The target was a chitinase from Vibrionaceae: MDNMFAMTYDFLGGWGAQTGHLTNLHATKRSWWGQGADVFIEQMIDLGVPAEKLVLGAAYYGRGWEGTKDFDGKLPTGSLVSDKGASFGTDIEEPGYFMYWDLKRNYTSEQGYQYGYDEASEAPFLWHPKKQIYITFEDKRSVKAKTEWAKEKGLAGVFTWELSGDVDGEMTEVIHQTINN

The starting binder was a 125-residue nanobody: QVQLVESGGGVVQPGRSLRLSCAASGSISSLFYVGWYRQAPGKQRELVASILVSVGRTNYADSVKGRFTISRDNSKNTMYLQMNSLKPEDTAVYYCYADKLGQIIYFRDRENAYWGQGTQVTVSS

In silico complex, binder last:
């Protein structure tokens, strides 16, 4: 049997009004429909796929919403209701899609974006309360957690969608470093 | 296509040094990672040291930090592993490798890398 590539990303995006985690490792109460990479992989194993044939997906991108509602102005601790998926992105022809390099360089605290990390889910996000923008993505911390989990679970490896999101190589490097520790 | 040929292995006493060389038939500057793995008898192959080609950043296994140095000479299309203060537990076959694709990273790296034939390093106890 050839290796199976588990596309453990795109759990949520701008096609729905509620924000949430695109590619979280662990399913939690705050996951849309109980989705998480761990649950996805466990379901494939329960269907008879050997763990050593599964390759876990990592997202070298994010997805975003605009018009997010926040009645108290505090950093969100869960999903927000939004007007729509973001009408902008890394490529003007693919709105609401943000390559990792773009998020790292252009969606900074100096630009008014607040970084948050949901530790239970192992999922990062960016929130701009003034512009009403929310972005779910993957970063070095979450990719490290995914790689550690996949290695301990006996999976075959990690794959990415997709390399051009990581122009500086830092996401890929974290995966390499993690498998060697 | 990249072909890798190791040299410089041998038998040495503890505390001595060896320098391994890896000559490539293709350009190492066009690869993602280049580096060295080793495999002792009855053990799994483990990473020793690597270079992220694009920026030249190096990485080392904890067991060799401070003792081993990886480097490259692009003009000779060659990379090196300087191994100082050798210990009996460094005894292994040392393999040069070059990662040609970073999109899929297997925990047991097989199809996405070029591998050399291996060179034996034996540190007599």
């Amino acid at each position: 049997m050839d290796n199976m590539f588990a596309m453990t990303y795109d759990f949520l995006g701008g096609w729905g009004a509620q924000t949430g985690h695109l590619t979280n490792l662990h399913a939690t109460k705050r996951s849309w429909w109980g989705q998480g990479a761990d649950v996805f992989i466990e379901q494939m194993i329960d269907l008879g796929v050997p763990a050593e044939k599964l390759v876990l997906g990592a997202a070298y991108y994010g997805r975003g919403w605009e018009g997010t509602k926040d009645f108290d102005g505090k950093l969100p601790t869960g999903s927000l209701v939004s007007d729509k998926g973001a009408s902008f992105g890394t490529d003007i022809e693919e709105p609401g899609y943000f390559m990792y390099w773009d998020l790292k360089r252009n969606y900074t605290s100096e630009q008014g974006y607040q970084y948050g990390y949901d530790e239970a889910s192992e999922a990062p996000f960016l929130w701009h309360p003034k512009k009403q923008i929310y972005i779910t993505f993957e970063d070095k911390r979450s990719v490290k957690a995914k790689t550690e989990w996949a290695k301990e679970k006996g999976l075959a490896g990690v794959f990415t969608w997709e390399l051009s999101g990581d122009v500086d190589g830092e996401m890929t490097e974290v995966i390499h470093q993690t498998i060697n520790n | 296509q990249v072909q890798l040929v190791e040299s410089g292995g041998g038998v040495v006493q503890p505390g001595r040094s060896l320098r391994l060389s890896c000559a490539a038939s293709g350009s190492i500057s066009s690869l993602f990672y280049v580096g060295w793995y080793r495999q002792a008898p009855g053990k799994q192959r483990e990473l020793v040291a690597s270079i992220l080609v694009s920026v030249g950043r190096t990485n080392y296994a904890d067991s060799v930090k401070g003792r081993f140095t990886i480097s490259r000479d692009n003009s000779k299309n060659t990379m090196y592993l300087q191994m100082n203060s050798l210990k009996p537990e460094d005894t292994a076959v040392y393999y040069c490798y070059a990662d040609k694709l970073g999109q899929i990273i297997y925990f047991r790296d097989r199809e996405n890398a070029y591998w050399g034939q291996g060179t034996q390093v034996t540190v007599s106890s």

The site included a target strand around G157 to T160, its neighbour F5, and a helix running through T172, E173, H176 and I179. The binder's CDR3 lay along the strand, with Q103, I105 and F107 forming backbone hydrogen bonds to target T160, V158 and A156. CDR1 and CDR2 met the helix. Numbering is sequential along each chain, not by an antibody scheme. Every structure and binding effect described here was computed, not measured.

The first candidate combined G102→R, I104→V and F107→I in CDR3, and was predicted to bind more strongly than the start. I107 kept the backbone bond and the packing against target A150, K151 and I179, while giving up L155 and V158. V104 reached target F159 as well as F5, and R102 only grazed target L163. Smaller branched side chains may have seated the loop better, though no single replacement could be credited. This became the parent sequence.

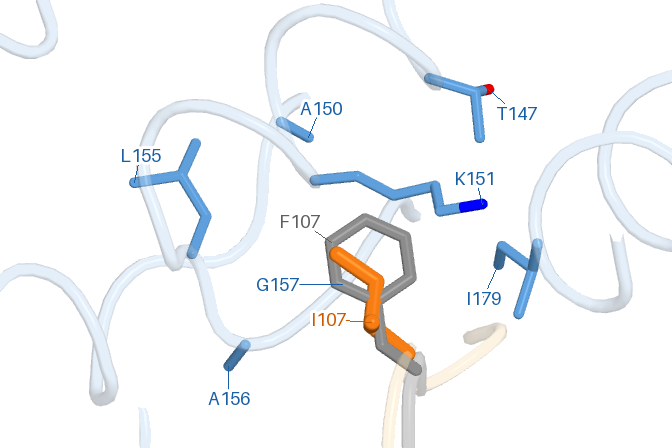
F107→I beside target A150, K151 and I179, with the old side chain gray, the new one orange and target residues blue. In every panel, a dashed line is a polar contact in that particular model; some don't hold up in repeat predictions, and the text doesn't count them.

After L52→K, I107→V and R108→P, predicted affinity fell far below that of the parent sequence, and no reliable pose emerged. L52 had rested on target G169, and I107 against A150 and I179. A charge at the first contact, a shorter side chain at the second or proline's backbone constraint could each have been responsible.

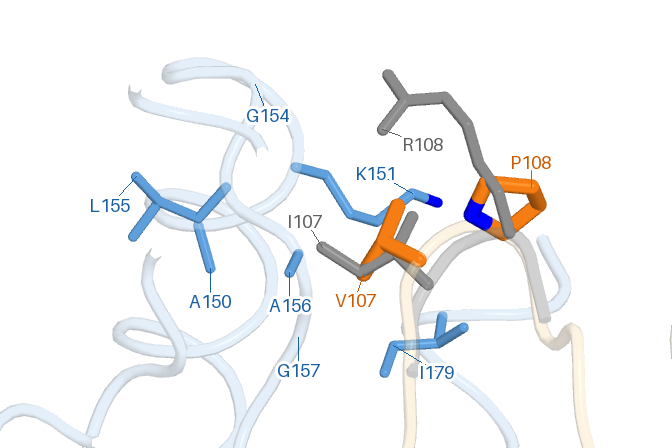
I107→V and R108→P near target A150, K151, G154 and L155.

The short version for Y106→V: weaker predicted binding. The tyrosine had hydrogen-bonded to target N3 and packed against A156, whereas valine only brushed A156, G157 and I179. It was probably too short to cover the same surface, and Y106 stayed.

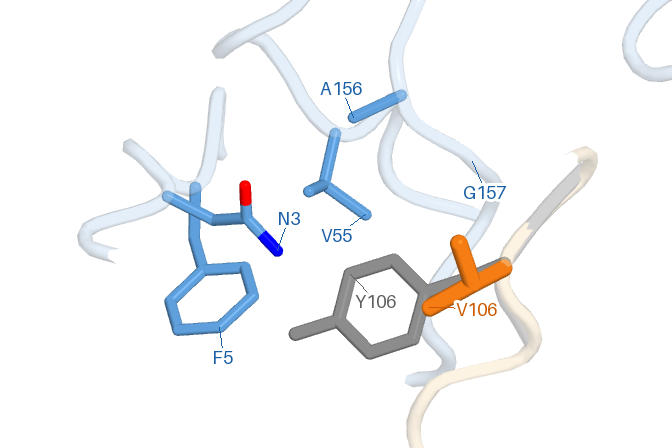
Y106→V near target N3, F5 and A156.

In the L101→G variant, the modelled association was stronger than in the parent sequence. Leucine's packing on target T172 gave way to a hydrogen bond from the glycine backbone to target H176. Binder R57 also gained contact with target E170, while Y33 lost its packing on E173. Removing the side chain may have let CDR3 settle closer to the helix. G101 was carried forward.

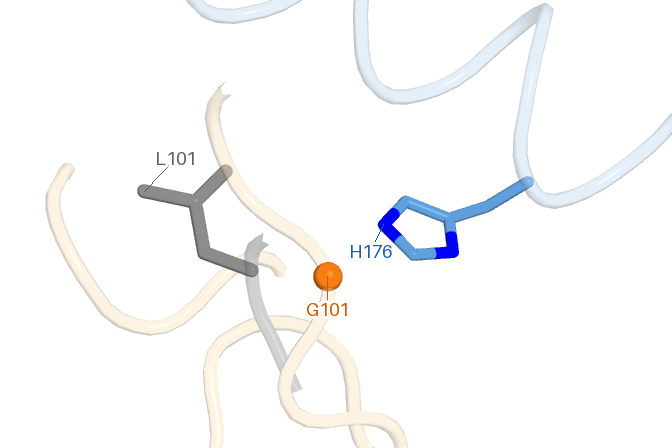
L101→G near target H176, with the old binder laid onto the new pose.

After G101→R, R102→H and I107→M, the binder showed a large loss in predicted affinity and could not be placed with confidence. Arginine may have crowded the approach of position 101 to target H176. However, the branched side chain at 107 and the light contacts of 102 were altered too, so the cause remained open.

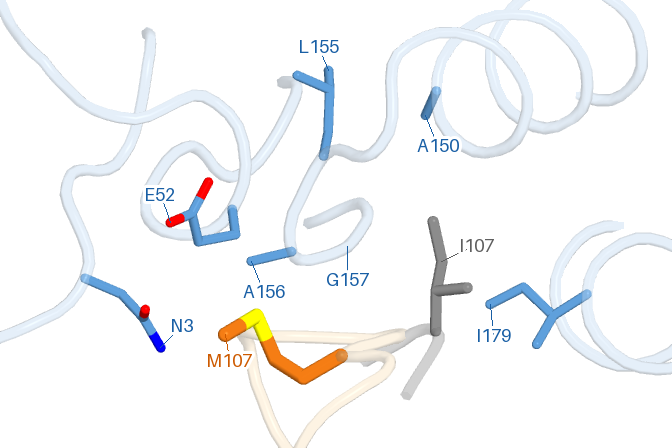
I107→M near target A150, A156 and I179, with the variant laid onto the earlier pose.

For L52→P alone, the prediction was much worse binding, with no dependable pose. In the parent sequence this CDR2 leucine lay against target G169 and T172. Proline lacks both its reach and a backbone NH, so it may have removed packing and distorted the loop at once.

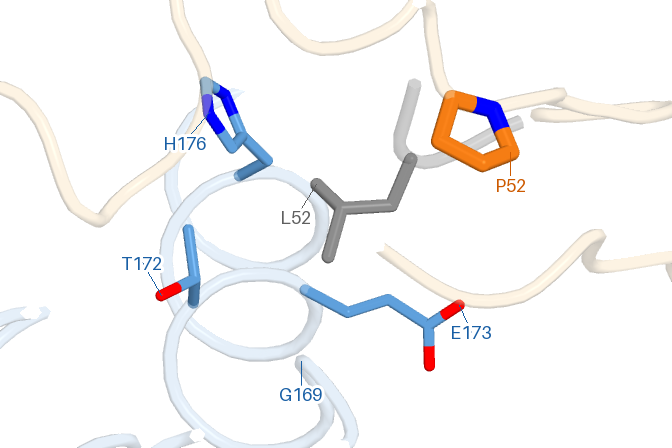
L52→P near target G169 and T172, with the variant laid onto the earlier pose.

With V55→Y, R57→Y and I107→L, the predicted interaction was weaker than in the parent sequence. L107 reproduced the isoleucine's contacts, and Y55 gained a hydrogen bond to the backbone of target L163. Y57 packed on target V167 and D168 but lost arginine's salt bridge to E173. Binder F32 and G101 also lost their helix contacts, although Y33 gained a bond to E173. The bulkier CDR2 may have shifted the fit, and the candidate was dropped.

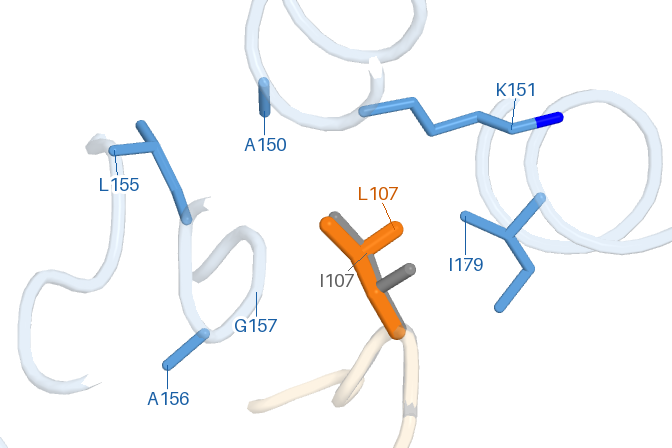
I107→L among target A150, K151, A156 and I179.

After S50→E, computed affinity dropped sharply and no trustworthy pose was found. The small CDR2 serine had sat just within reach of target E173 and Q177. Glutamate probably brought both excess bulk and a repelling negative charge next to E173.

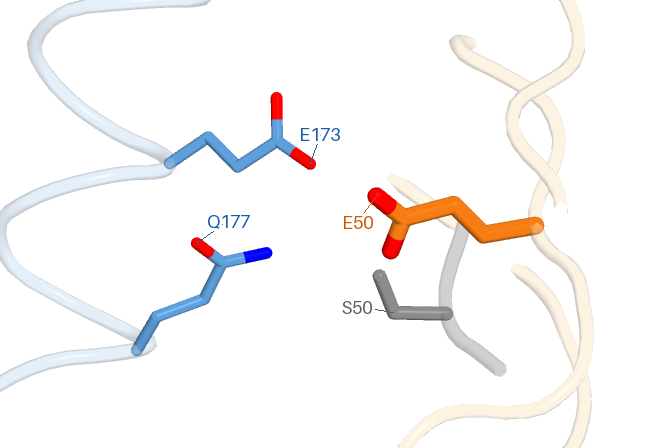
S50→E near target E173 and Q177.

In brief, R57→K, D99→Y, Q103→D and Y106→F gave better predicted binding. K57 lay against target D168, and Y99 packed on H176 as the aspartate had. D103 kept the backbone pairing with target T160, lost a second bond to it and gained packing on L163. F106 covered target N3 and A156 without a hydroxyl, suggesting, alongside the valine result, that the ring mattered more than its hydrogen bond.

Elsewhere, binder Y33 bonded to target E173 and framework R45 to the backbone of N180. The R57 salt bridge and the helix contacts of F32 and G101 disappeared, so they were dispensable in this combination. All four replacements entered the parent sequence, their separate contributions unknown.

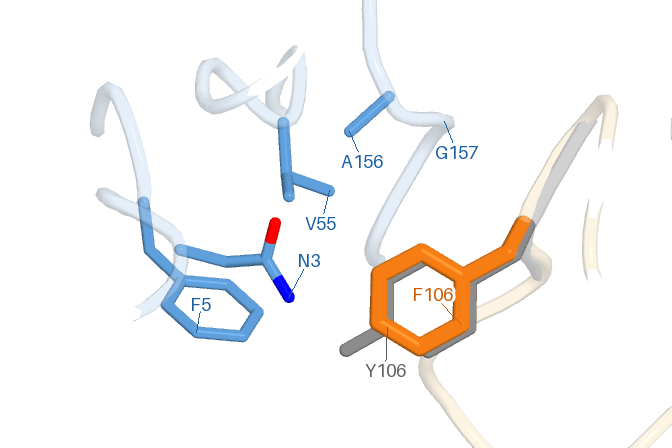
Y106→F near target N3, F5 and A156.

In the variant with V53→I, K100→R and N112→Y, modelled binding was far weaker, and the pose was uncertain. None of the three original residues had touched the target consistently, so contacts did not explain the loss. An effect on loop shape was possible.

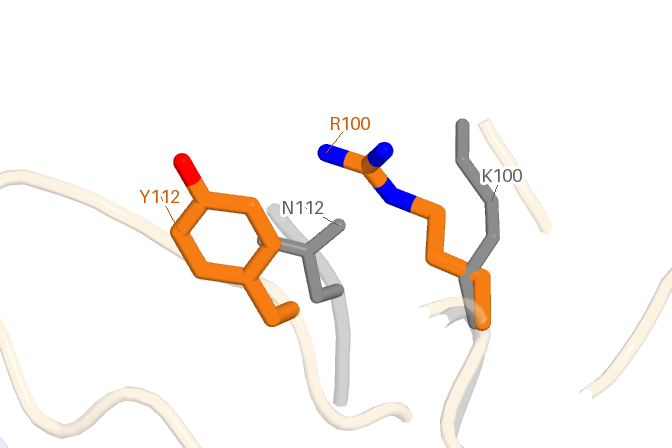
N112→Y and K100→R, with the variant laid onto the earlier pose and no target residue close enough to draw.

After Y33→N, D103→L and V104→F, predicted affinity was far below the parent's, with no convincing complex. Y33 had engaged target E173 and H176, D103 had paired with T160, and V104 had fitted against F5 and F159. Asparagine may have been too short, or phenylalanine too bulky, but these effects could not be separated from that of L103.

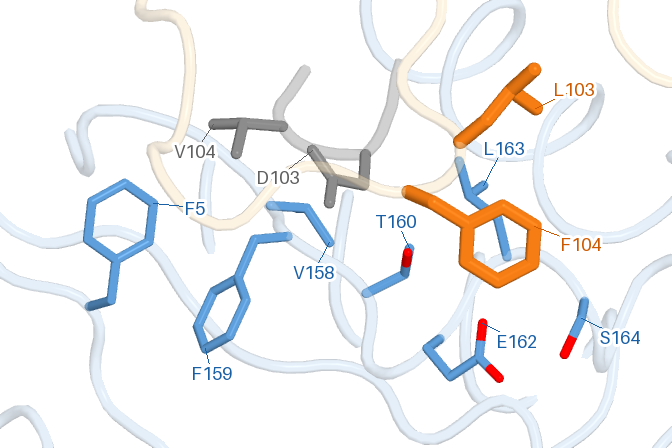
V104→F and D103→L near target F5, F159, T160 and L163, with the variant laid onto the earlier pose.

The summary for Y99→E: much poorer predicted binding. Glutamate still packed on target H176 and even hydrogen-bonded to it, and binder F32 regained target T172. Further along CDR3, however, R108 exchanged its bonds to the backbone of target G154 and L155 for a backbone bond with A156. Losing the ring may have shifted the loop, though the contacts only partly explained so large a fall. Earlier parents had carried aspartate here, so negative charge alone was an incomplete explanation.

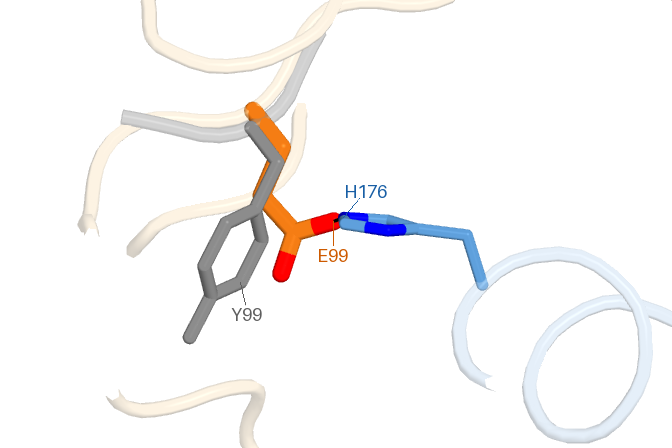
Y99→E beside target H176.

With Y33→E, S50→P and V55→I, the computed interaction was much weaker than in the parent sequence, and no pose was credible. Y33 and S50 had both hydrogen-bonded to target E173, while binder V55 had touched target V167. The loss of two donors and the arrival of an acid near E173 offered a plausible, unproven cause.

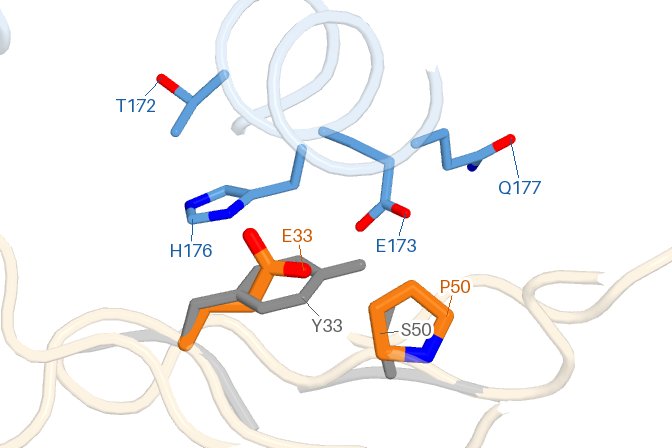
Y33→E and S50→P near target E173 and H176, with the variant laid onto the earlier pose.

After Y33→Q, V55→Y, Y97→T and Y99→N, the binder suffered a steep loss of predicted affinity and had no settled placement. The three original tyrosines had lain against target E173, H176 and N180. Smaller polar residues probably covered that surface poorly, although the added bulk at binder position 55 may also have contributed.

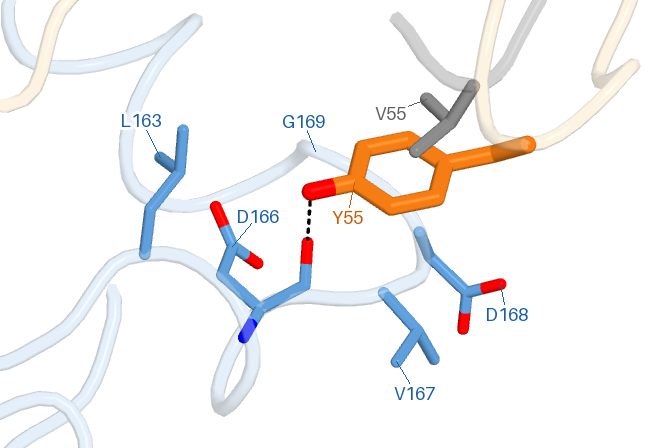
V55→Y near target L163, V167 and D168.

For Y97→H, Y99→G and V104→T, the forecast was far worse binding, again without a reliable pose. Position 97 had packed on target N180 and position 99 on H176, where glycine offered no side chain. Threonine matched valine's shape but may have put a hydroxyl against the nonpolar target F5 and F159. None of these explanations was tested alone.

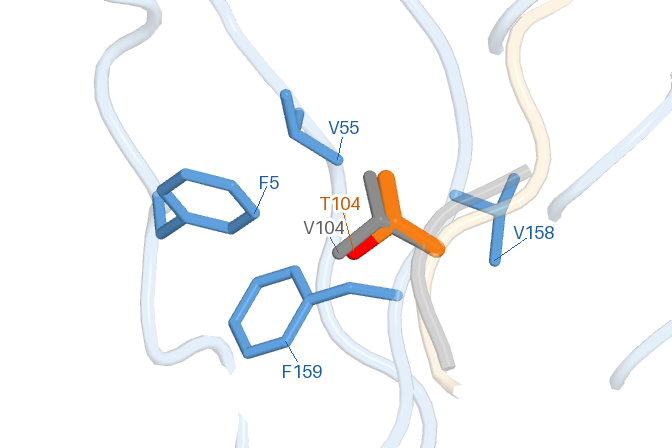
V104→T near target F5, V158 and F159.

The best design, predicted to bind far better than the start and with a confidently modelled interface, carried R57→K, D99→Y, L101→G, G102→R, Q103→D, I104→V, Y106→F and F107→I: QVQLVESGGGVVQPGRSLRLSCAASGSISSLFYVGWYRQAPGKQRELVASILVSVGKTNYADSVKGRFTISRDNSKNTMYLQMNSLKPEDTAVYYCYAYKGRDVIFIRDRENAYWGQGTQVTVSS

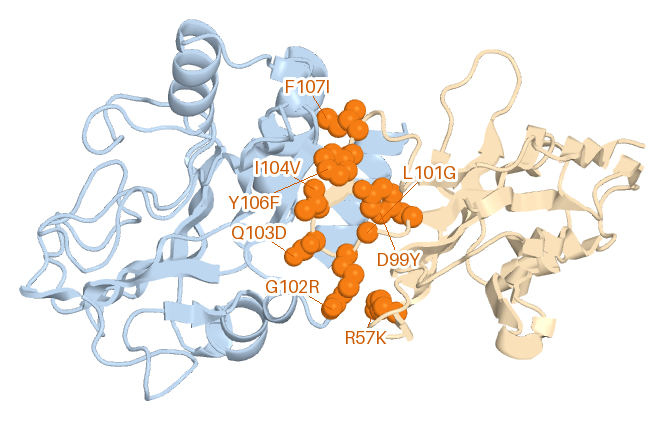
The final complex, with the target pale blue, the binder pale orange and side chains differing from the start as orange spheres.

Overall, the predictions favored a CDR3 whose positions 103, 105 and 107 paired with the target backbone at T160, V158 and A156. They favored branched nonpolar side chains at binder positions 104, 105 and 107, an aromatic ring at 106 and glycine at 101. Facing the target helix and its approach, the preferred binder had tyrosines at 33, 97 and 99, a small hydrogen-bond donor at 50 and leucine at 52, with framework Y37, R45 and W115 meeting target N180.

The clearest things to avoid, each tested alone, were glutamate at 50 or 99, proline at 52 and valine at 106. Preferences at the other positions rested on grouped replacements or unchanged contacts, and were less certain.